Designing a minibinder against a YbaB/EbfC family protein

The target, a YbaB/EbfC family DNA-binding protein from Micromonosporaceae, poses a problem of mixed chemistry. Its largely helical site sets leucines, valines and methionine among arginines and glutamines, so a binder has to cover greasy surface without leaving polar groups buried and unpaired. All structures described here, and all gains, losses and ties, are computational estimates, not measurements.

Target sequence: MDRVDREANAGLRARFDDVHAQYTKMREGVKDLQDDLAAMEVRVASPDGMVTVVVGPRGNLKSLTLDKRAYQQHPPERLAALIVQACQRAESAVAGAVQQRLGRMLPEGSGLDEVLRRHDQRMGYSDDKR

Starting binder, a helical design of 63 residues: SREELIERFARYLYRIVINGIDDEELISLATFGYAILITSESSEGERIAERILRRVERLMEEQ

Predicted structure:
């Protein structure tokens, strides 16, 4: 192997080492984030405190608590709207946390932040194809 | 294009994370394909990433 071939091979090994290092860092980051999300919950209350929801990492509703006075304070349609609004706020909060953590693993401009803002895979289920 | 490939891998990584997918081959391939693209701009890297992406797509369909 002449000098030019040794230099070319050294360059290839250096590029592979760079890819491998990036892969290892990201692989650990993916696993760490999955572990963090397994325990994640977001708790949101309506402005008047009558409705409280707890939402998991995929936007899944884990609990819904209604104050005893909720039916006295709101007709059924308004109470339903407050519940939906609390869930939407909780979903946004979890999506933001996921985006922030993935953004630390991925370079800016990768498109992930746009995916989280626009796409139908928000929190693991679709919302009219945003 | 390279940018389109990066975006597709990023979308699969997001789905893997948020859905708690534990398929080790899928996680490794999606991560490795992404890493190739962000550390290199070579056409060889893009061809490798495209092949990896097709395998990732098949594995995602099995989830």
């Amino acid at each position: 192997m002449d000098r030019v071939d040794r230099e070319a091979n050294a360059g290839l090994r250096a590029r592979f080492d760079d890819v491998h290092a990036q892969y290892t860092k990201m692989r650990e980051g993916v696993k760490d984030l999955q572990d963090d999300l397994a325990a994640m919950e977001v708790r949101v209350a309506s402005p008047d405190g009558m409705v409280t929801v707890v939402v998991g990492p995929r936007g899944n509703l884990k609990s819904l608590t209604l104050d005893k006075r909720a039916y006295q304070q709101h007709p059924p349609e308004r109470l339903a709207a407050l519940i939906v609004q609390a869930c939407q706020r909780a979903e946004s909060a979890v999506a933001g946390a996921v985006q922030q953590r993935l953004g630390r693993m991925l370079p800016e401009g990768s498109g992930l932040d746009e995916v989280l803002r626009r796409h139908d895979q928000r929190m693991g289920y679709s919302d009219d194809k945003r | 294009s390279r940018e389109e490939l990066i975006e597709r891998f990023a979308r699969y990584l997001y789905r893997i994370v948020i859905n708690g997918i534990d398929d080790e081959e899928l996680i490794s391939l999606a991560t490795f394909g992404y890493a190739i693209l962000i550390t290199s701009e070579s056409s060889e890297g893009e061809r490798i990433a495209e092949r990896i992406l097709r395998r990732v797509e098949r594995l995602m369909e099995e989830q």

At the outset, the binder's first helix lies against target Leu33, Val98, Leu102 and the stretch from Leu112 to His119. Its second helix runs along the target from Val19 to Lys31. Each variant is made from the incumbent, the best design so far, and compared with it. Target residues are marked as such, and all others belong to the binder.

1. As a result of changing isoleucine 6 to serine, isoleucine 27 to valine and isoleucine 36 to leucine, predicted affinity is essentially neither gained nor lost. Ser6 hydrogen-bonds to the backbone of target Ser110, and Leu36 settles against target Val19. The shorter Val27 keeps target Arg27 but loses target Val30, and some polar links vanish elsewhere. These changes may cancel, and the starting design stays.

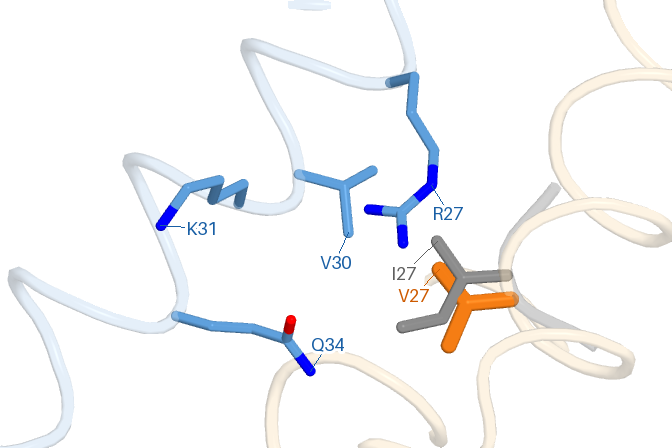
Isoleucine 27 to valine beside target Arg27 and Val30, with the old side chain gray, the new one orange and target residues blue. Dashes in these pictures mark polar contacts in a single prediction; the discussion ignores those that don't recur across predictions.

2. The calculations indicate that tyrosine 14 to lysine, arginine 15 to valine, asparagine 19 to arginine and isoleucine 27 to asparagine together strongly disfavor complex formation. No reliable bound arrangement emerges, so only the old contacts offer clues. Tyr14 covers target Val98, Leu102 and Leu116, while Ile27 covers target Arg27 and Val30. Charged or polar replacements probably suit these largely nonpolar surfaces poorly.

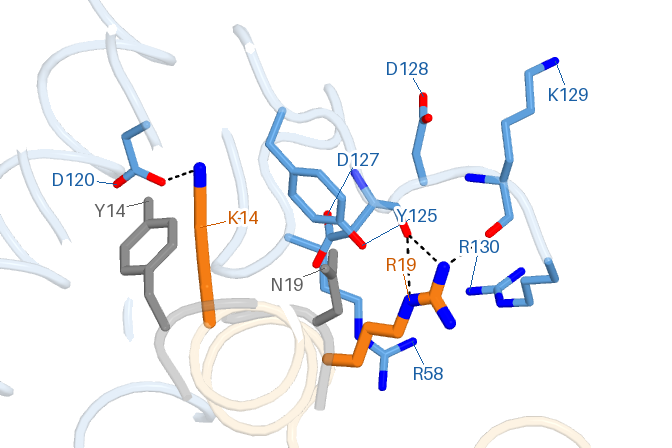
Tyrosine 14 to lysine and asparagine 19 to arginine, with target Arg58, Asp120 and Tyr125.

3. With glutamate 7 to arginine, isoleucine 21 to phenylalanine and isoleucine 27 to leucine, binding is expected to decrease relative to the incumbent. Phe21 and Leu27 preserve their predecessors' contacts, but hydrogen bonds disappear between Arg11 and target His119 and between the Ile16 backbone and target Gln34. Arg7 also loses a glancing contact with target Arg118, possibly through charge repulsion.

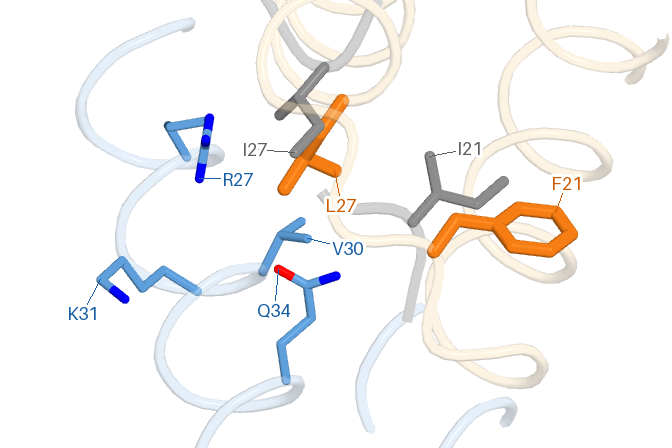
Isoleucine 27 to leucine and isoleucine 21 to phenylalanine, with target Arg27, Val30 and Gln34.

4. Following the edits asparagine 19 to methionine, glutamate 24 to valine and threonine 39 to valine, the binder is predicted to bind more weakly. Met19 gains a backbone hydrogen bond to target Arg58, and Val39 adds contact with target Asp18. However, Val24 cannot replace the salt bridges from Glu24 to target Arg27 and Lys31, a loss that plausibly outweighs those gains.

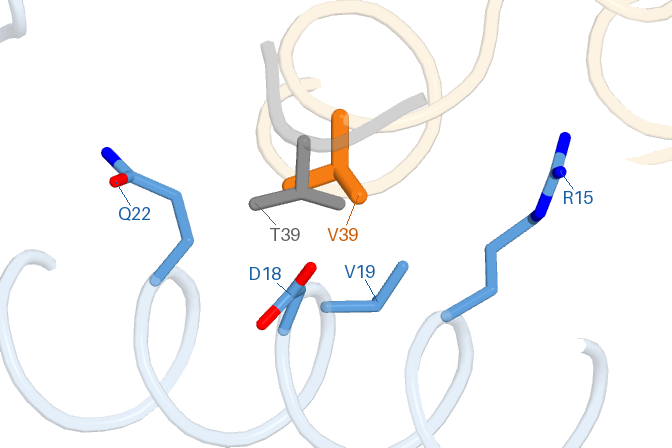
Threonine 39 to valine, with target Asp18, Val19 and Gln22.

5. Swapping isoleucine 6 to leucine, alanine 10 to glycine and isoleucine 36 to leucine is predicted to leave an about equally good binder. Without its methyl group, position 10 no longer rests on target Leu112, and Arg11 again loses its hydrogen bond to target His119. Neither contact appears essential. The starting design remains the incumbent.

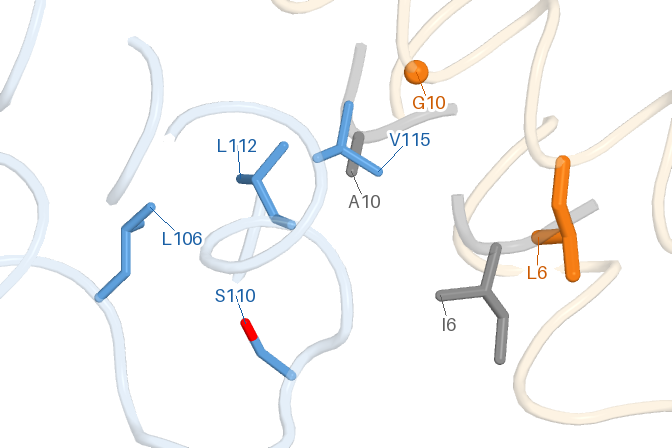
Alanine 10 to glycine and isoleucine 6 to leucine, with target Ser110 and Leu112.

6. For arginine 11 to tyrosine, valine 17 to isoleucine, serine 28 to aspartate and phenylalanine 32 to leucine, the computed call is better. Tyr11 removes a positive charge near target Arg118 and hydrogen-bonds to target Arg122. The larger Ile17 reaches beyond target Leu33 to target Val30, Gln34 and Met105. Asp28 keeps the hydrogen bond to target Tyr23 and now forms a salt bridge with target Arg27, while Leu32 retains target Tyr23 but releases target Val19. Better charge matching and fuller packing may both help, though no edit is isolated. This variant becomes the incumbent.

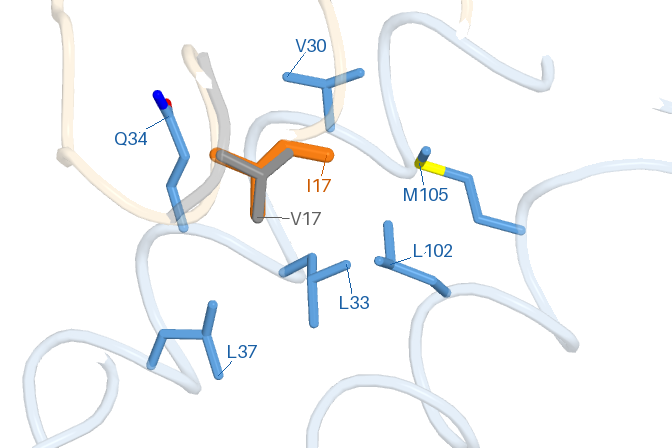
Valine 17 to isoleucine, with target Val30, Leu33, Gln34 and Met105.

7. As a result of asparagine 19 to aspartate, aspartate 28 to tyrosine, leucine 32 to tryptophan and alanine 35 to histidine, much predicted affinity is lost. Tyr28 gives up the salt bridge to target Arg27, and a new one between Asp19 and target Arg122 does not rescue the variant. The added rings may crowd the second helix's face, since Ile27 loses target Val30 and both Ile38 and Thr39 lose target Gln22.

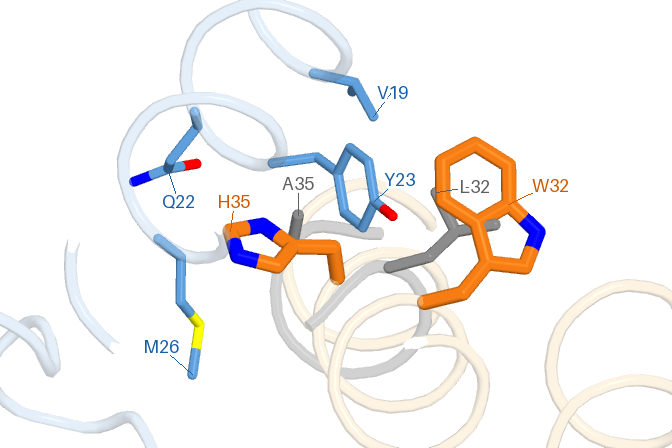
Alanine 35 to histidine and leucine 32 to tryptophan, with target Gln22, Tyr23 and Met26.

8. By calculation, tyrosine 11 to lysine, tyrosine 14 to asparagine, isoleucine 18 to serine and glutamate 24 to aspartate heavily disfavor the complex. The variant cannot be placed on the target with confidence. In the incumbent, the two tyrosines and Ile18 cover target Val98, Leu102, Val115 and Leu116, so stripping nonpolar bulk from the first helix is a likely cause.

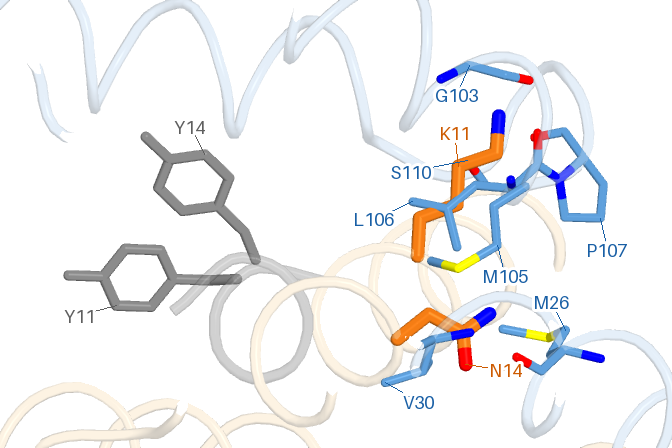
Tyrosine 14 to asparagine and tyrosine 11 to lysine, laid onto the incumbent's pose, with target Met105, Leu106 and Pro107.

9. Once tyrosine 11 to isoleucine, isoleucine 18 to alanine and isoleucine 27 to phenylalanine are introduced, binding is expected to fall far below the incumbent's. Again the bound geometry is uncertain. Alanine may be too short to replace Ile18 against target Pro57, Arg58 and Val98, and phenylalanine too large beside target Arg27 and Val30. Ile11 also lacks the hydroxyl that tyrosine can offer target Arg122.

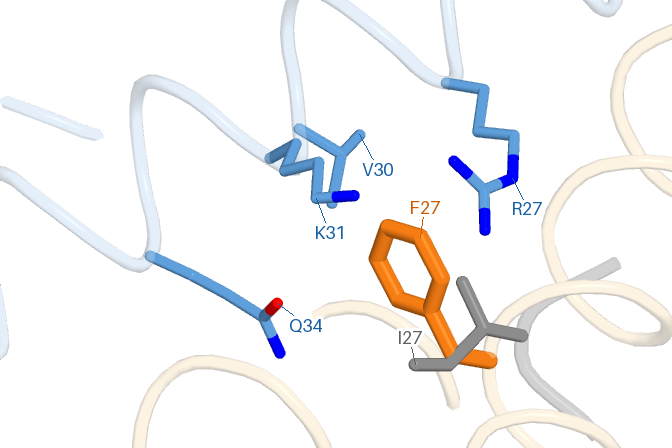
Isoleucine 27 to phenylalanine, with target Arg27, Val30 and Lys31.

10. Following glutamate 4 to arginine, isoleucine 6 to methionine and isoleucine 17 to leucine, the modelled binder binds more strongly. The pose shifts, and Leu17 trades target Val30 and Met105 for target Leu37, Val98 and Leu102, keeping target Leu33 and Gln34. Met6 meets target Glu108 in place of target Ser110, while Arg4 has no lasting partner. Tyr11 gains target Leu116 and His119 as Tyr14 sheds some contacts. Leucine, branching farther from the backbone, may fit better between the target's helices, but its share is not isolated. All three edits enter the incumbent.

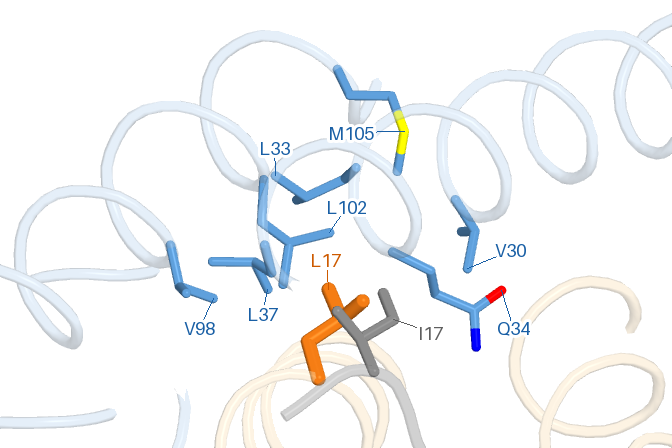
Isoleucine 17 to leucine, with target Leu33, Leu37, Val98 and Leu102.

11. Changing arginine 4 to tyrosine, glutamate 24 to glutamine, tyrosine 34 to histidine and alanine 35 to phenylalanine is predicted to leave a much weaker binder. Neutral Gln24 loses the salt bridge to target Arg27. His34 keeps target Met26 but lets go of the target loop at Leu106 and Pro107. Phe35 touches more of the target than alanine does, yet the binder shifts and Leu17 loses target Val98, suggesting that the ring acts as a wedge.

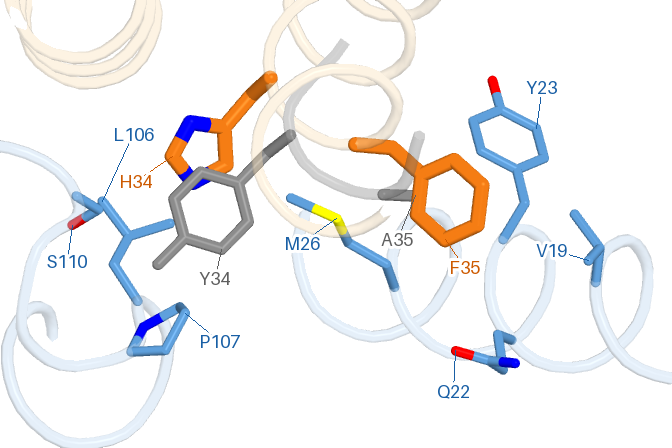
Tyrosine 34 to histidine and alanine 35 to phenylalanine, with target Tyr23, Met26 and Pro107.

12. For glutamate 7 to arginine, asparagine 19 to aspartate, isoleucine 38 to arginine and threonine 39 to valine, the predicted verdict is worse. Reversing the charge at position 7 removes a salt bridge to target Arg118 and packing against target Val115. Arg38 loses target Glu108 despite their opposite charges, and Tyr34 loses its hydrogen bond to the backbone of target Pro107. Any of these losses may contribute.

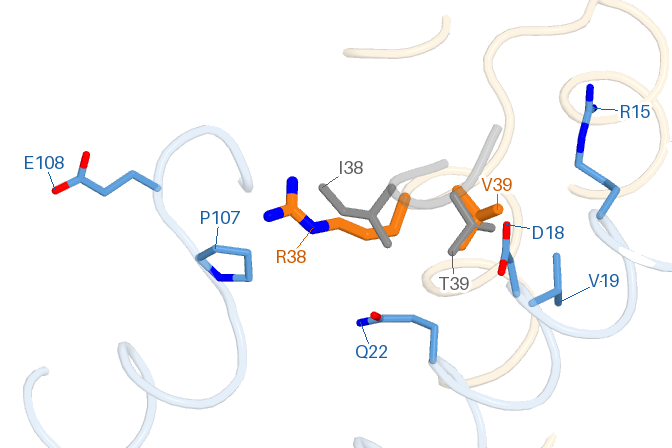
Threonine 39 to valine and isoleucine 38 to arginine, with target Gln22, Pro107 and Glu108.

13. With threonine 31 to valine, threonine 39 to valine and isoleucine 48 to glutamate, computed affinity shows no clear gain or loss. Valine resembles threonine in shape, and Val31 keeps target Tyr23, Met26 and Arg27, while Val39 keeps target Val19 and Gln22 and adds target Asp18. Neither hydroxyl seems necessary. Position 48, on the third helix, makes no stable contact either way. The incumbent is unchanged.

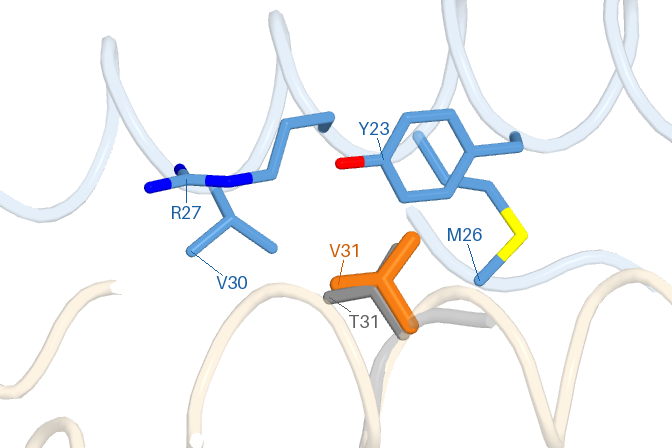
Threonine 31 to valine, with target Tyr23, Met26 and Arg27.

14. The calculations suggest that glycine 20 to alanine, aspartate 28 to glutamine, alanine 35 to asparagine and isoleucine 38 to threonine greatly disfavor association. Ala20 leans on target Arg58, and Asn35 and Thr38 both hydrogen-bond to target Gln22. Gln28, however, only grazes target Tyr23 and Arg27, which aspartate holds by a hydrogen bond and a salt bridge. The new polar contacts may do little more than replace bonds to water.

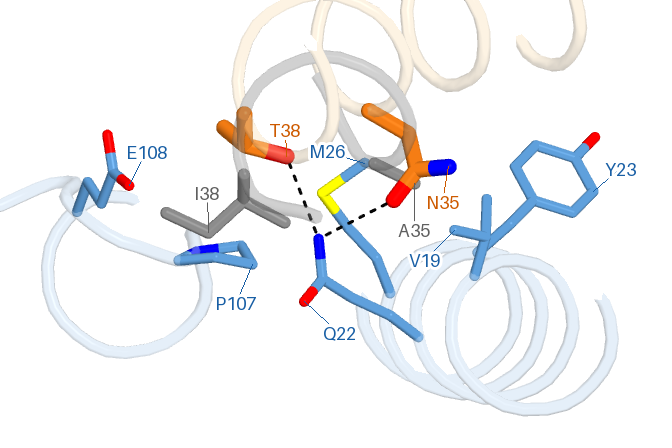
Alanine 35 to asparagine and isoleucine 38 to threonine, with target Gln22, Tyr23 and Glu108.

15. In the variant with arginine 4 to glutamate, glutamate 24 to aspartate, tyrosine 34 to phenylalanine and alanine 35 to valine, binding is expected to decrease. Asp24 still pairs with target Arg27, but Phe34 loses both the packing and the hydrogen bond at target Pro107. Val35 adds target Met26 while Ile38 loses target Gln22 and Glu108, hinting that even modest bulk at position 35 disturbs its neighbors.

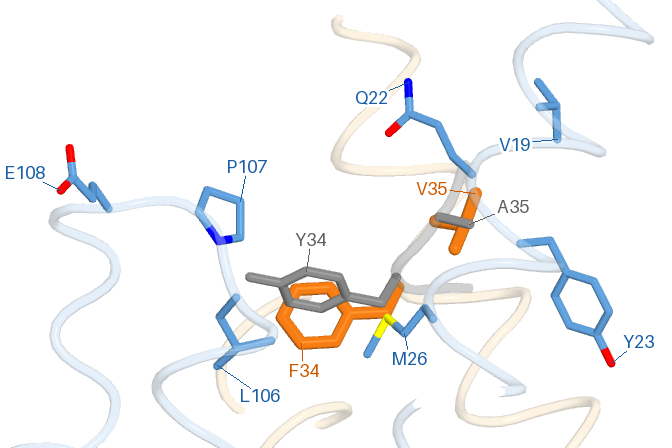
Tyrosine 34 to phenylalanine and alanine 35 to valine, with target Met26, Leu106 and Pro107.

16. After tyrosine 34 to phenylalanine, isoleucine 38 to tyrosine and isoleucine 48 to glutamate, the binder is modelled as binding more weakly. Here Phe34 keeps the ring's packing partners and loses only the hydrogen bond to the backbone of target Pro107. That points toward the hydroxyl, although Tyr38 also gives up target Glu108.

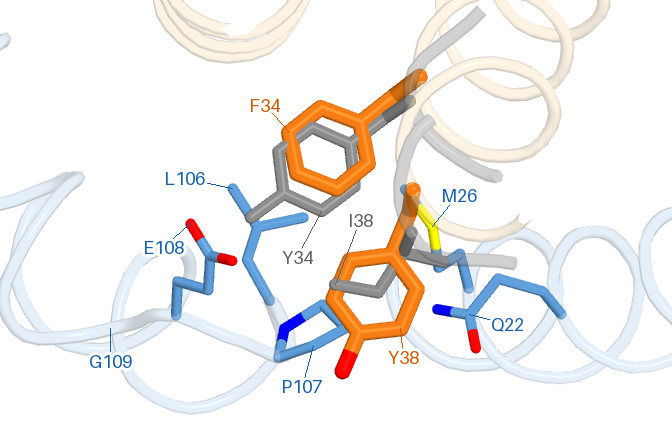
Tyrosine 34 to phenylalanine and isoleucine 38 to tyrosine, with target Gln22, Pro107 and Glu108.

17. Swapping alanine 10 to glutamine, glutamate 24 to leucine and tyrosine 34 to phenylalanine is expected to leave a weaker binder. Gln10 gains packing against target Leu106 and Ser110, but Leu24 cannot form the salt bridge to target Arg27, and Phe34 again lacks the bond to target Pro107. Extra packing apparently fails to replace these polar links.

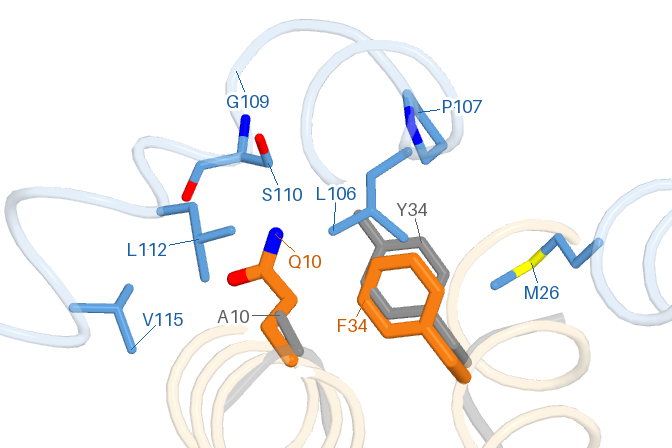
Tyrosine 34 to phenylalanine and alanine 10 to glutamine, with target Leu106, Pro107 and Ser110.

18. For glutamate 7 to phenylalanine, leucine 32 to tyrosine and isoleucine 38 to valine, the computed call is worse. Phe7 spreads over target Gly111, Glu114, Val115 and Tyr125 but forfeits the salt bridge to target Arg118. Tyr32 adds target Val19, Val38 loses target Glu108, and Tyr14 gains contacts as Tyr11 loses them. The missing charge pair may matter, but these mixed changes do not settle the cause.

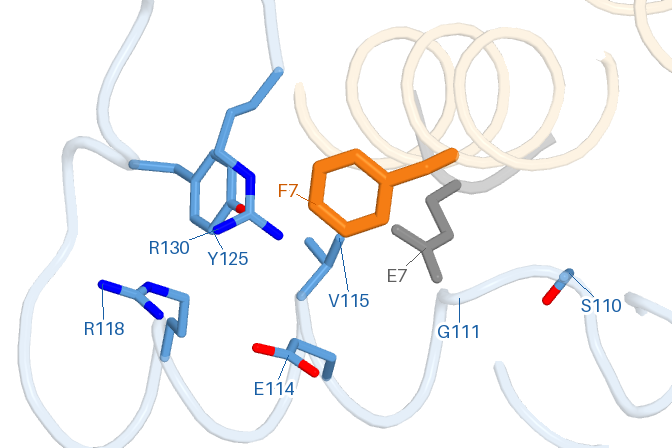
Glutamate 7 to phenylalanine, with target Glu114, Val115, Arg118 and Tyr125.

The best design overall is variant 10: SRERLMERFAYYLYRILINGIDDEELIDLATLGYAILITSESSEGERIAERILRRVERLMEEQ

It differs from the start at Arg4, Met6, Tyr11, Leu17, Asp28 and Leu32. It is predicted to bind far better than the starting design, and its interface is modelled with confidence.

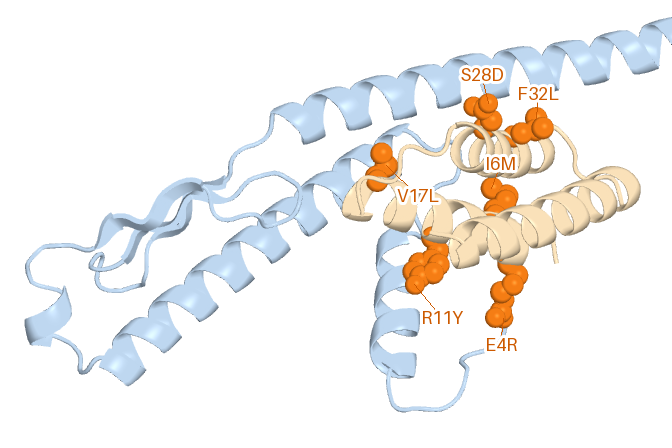
The final complex, with the target pale blue, the binder pale orange and side chains that differ from the start as orange spheres.

On the first helix, the predictions favor substantial nonpolar side chains. Leu17 spans target Leu33, Leu37, Val98 and Leu102, Ile18 covers target Val94, Ala95 and Val98, and Tyr11 and Tyr14 meet around target Leu116. They also favor acids facing the target's arginines: Glu7 for target Arg118, and Glu24 and Asp28 for target Arg27. On the second helix, they favor Tyr34 with its hydroxyl on the backbone of target Pro107, a small Ala35 against target Gln22 and Tyr23, and Ile38 reaching target Pro107 and Glu108. Positions 31 and 39 appear to accept threonine or valine.

The predictions argue against shrinking or polarizing the first helix's nonpolar face, removing those acids, replacing Tyr34 or enlarging Ala35, even when the substitute touches more of the target. Because every variant combines edits, each of these preferences remains an inference.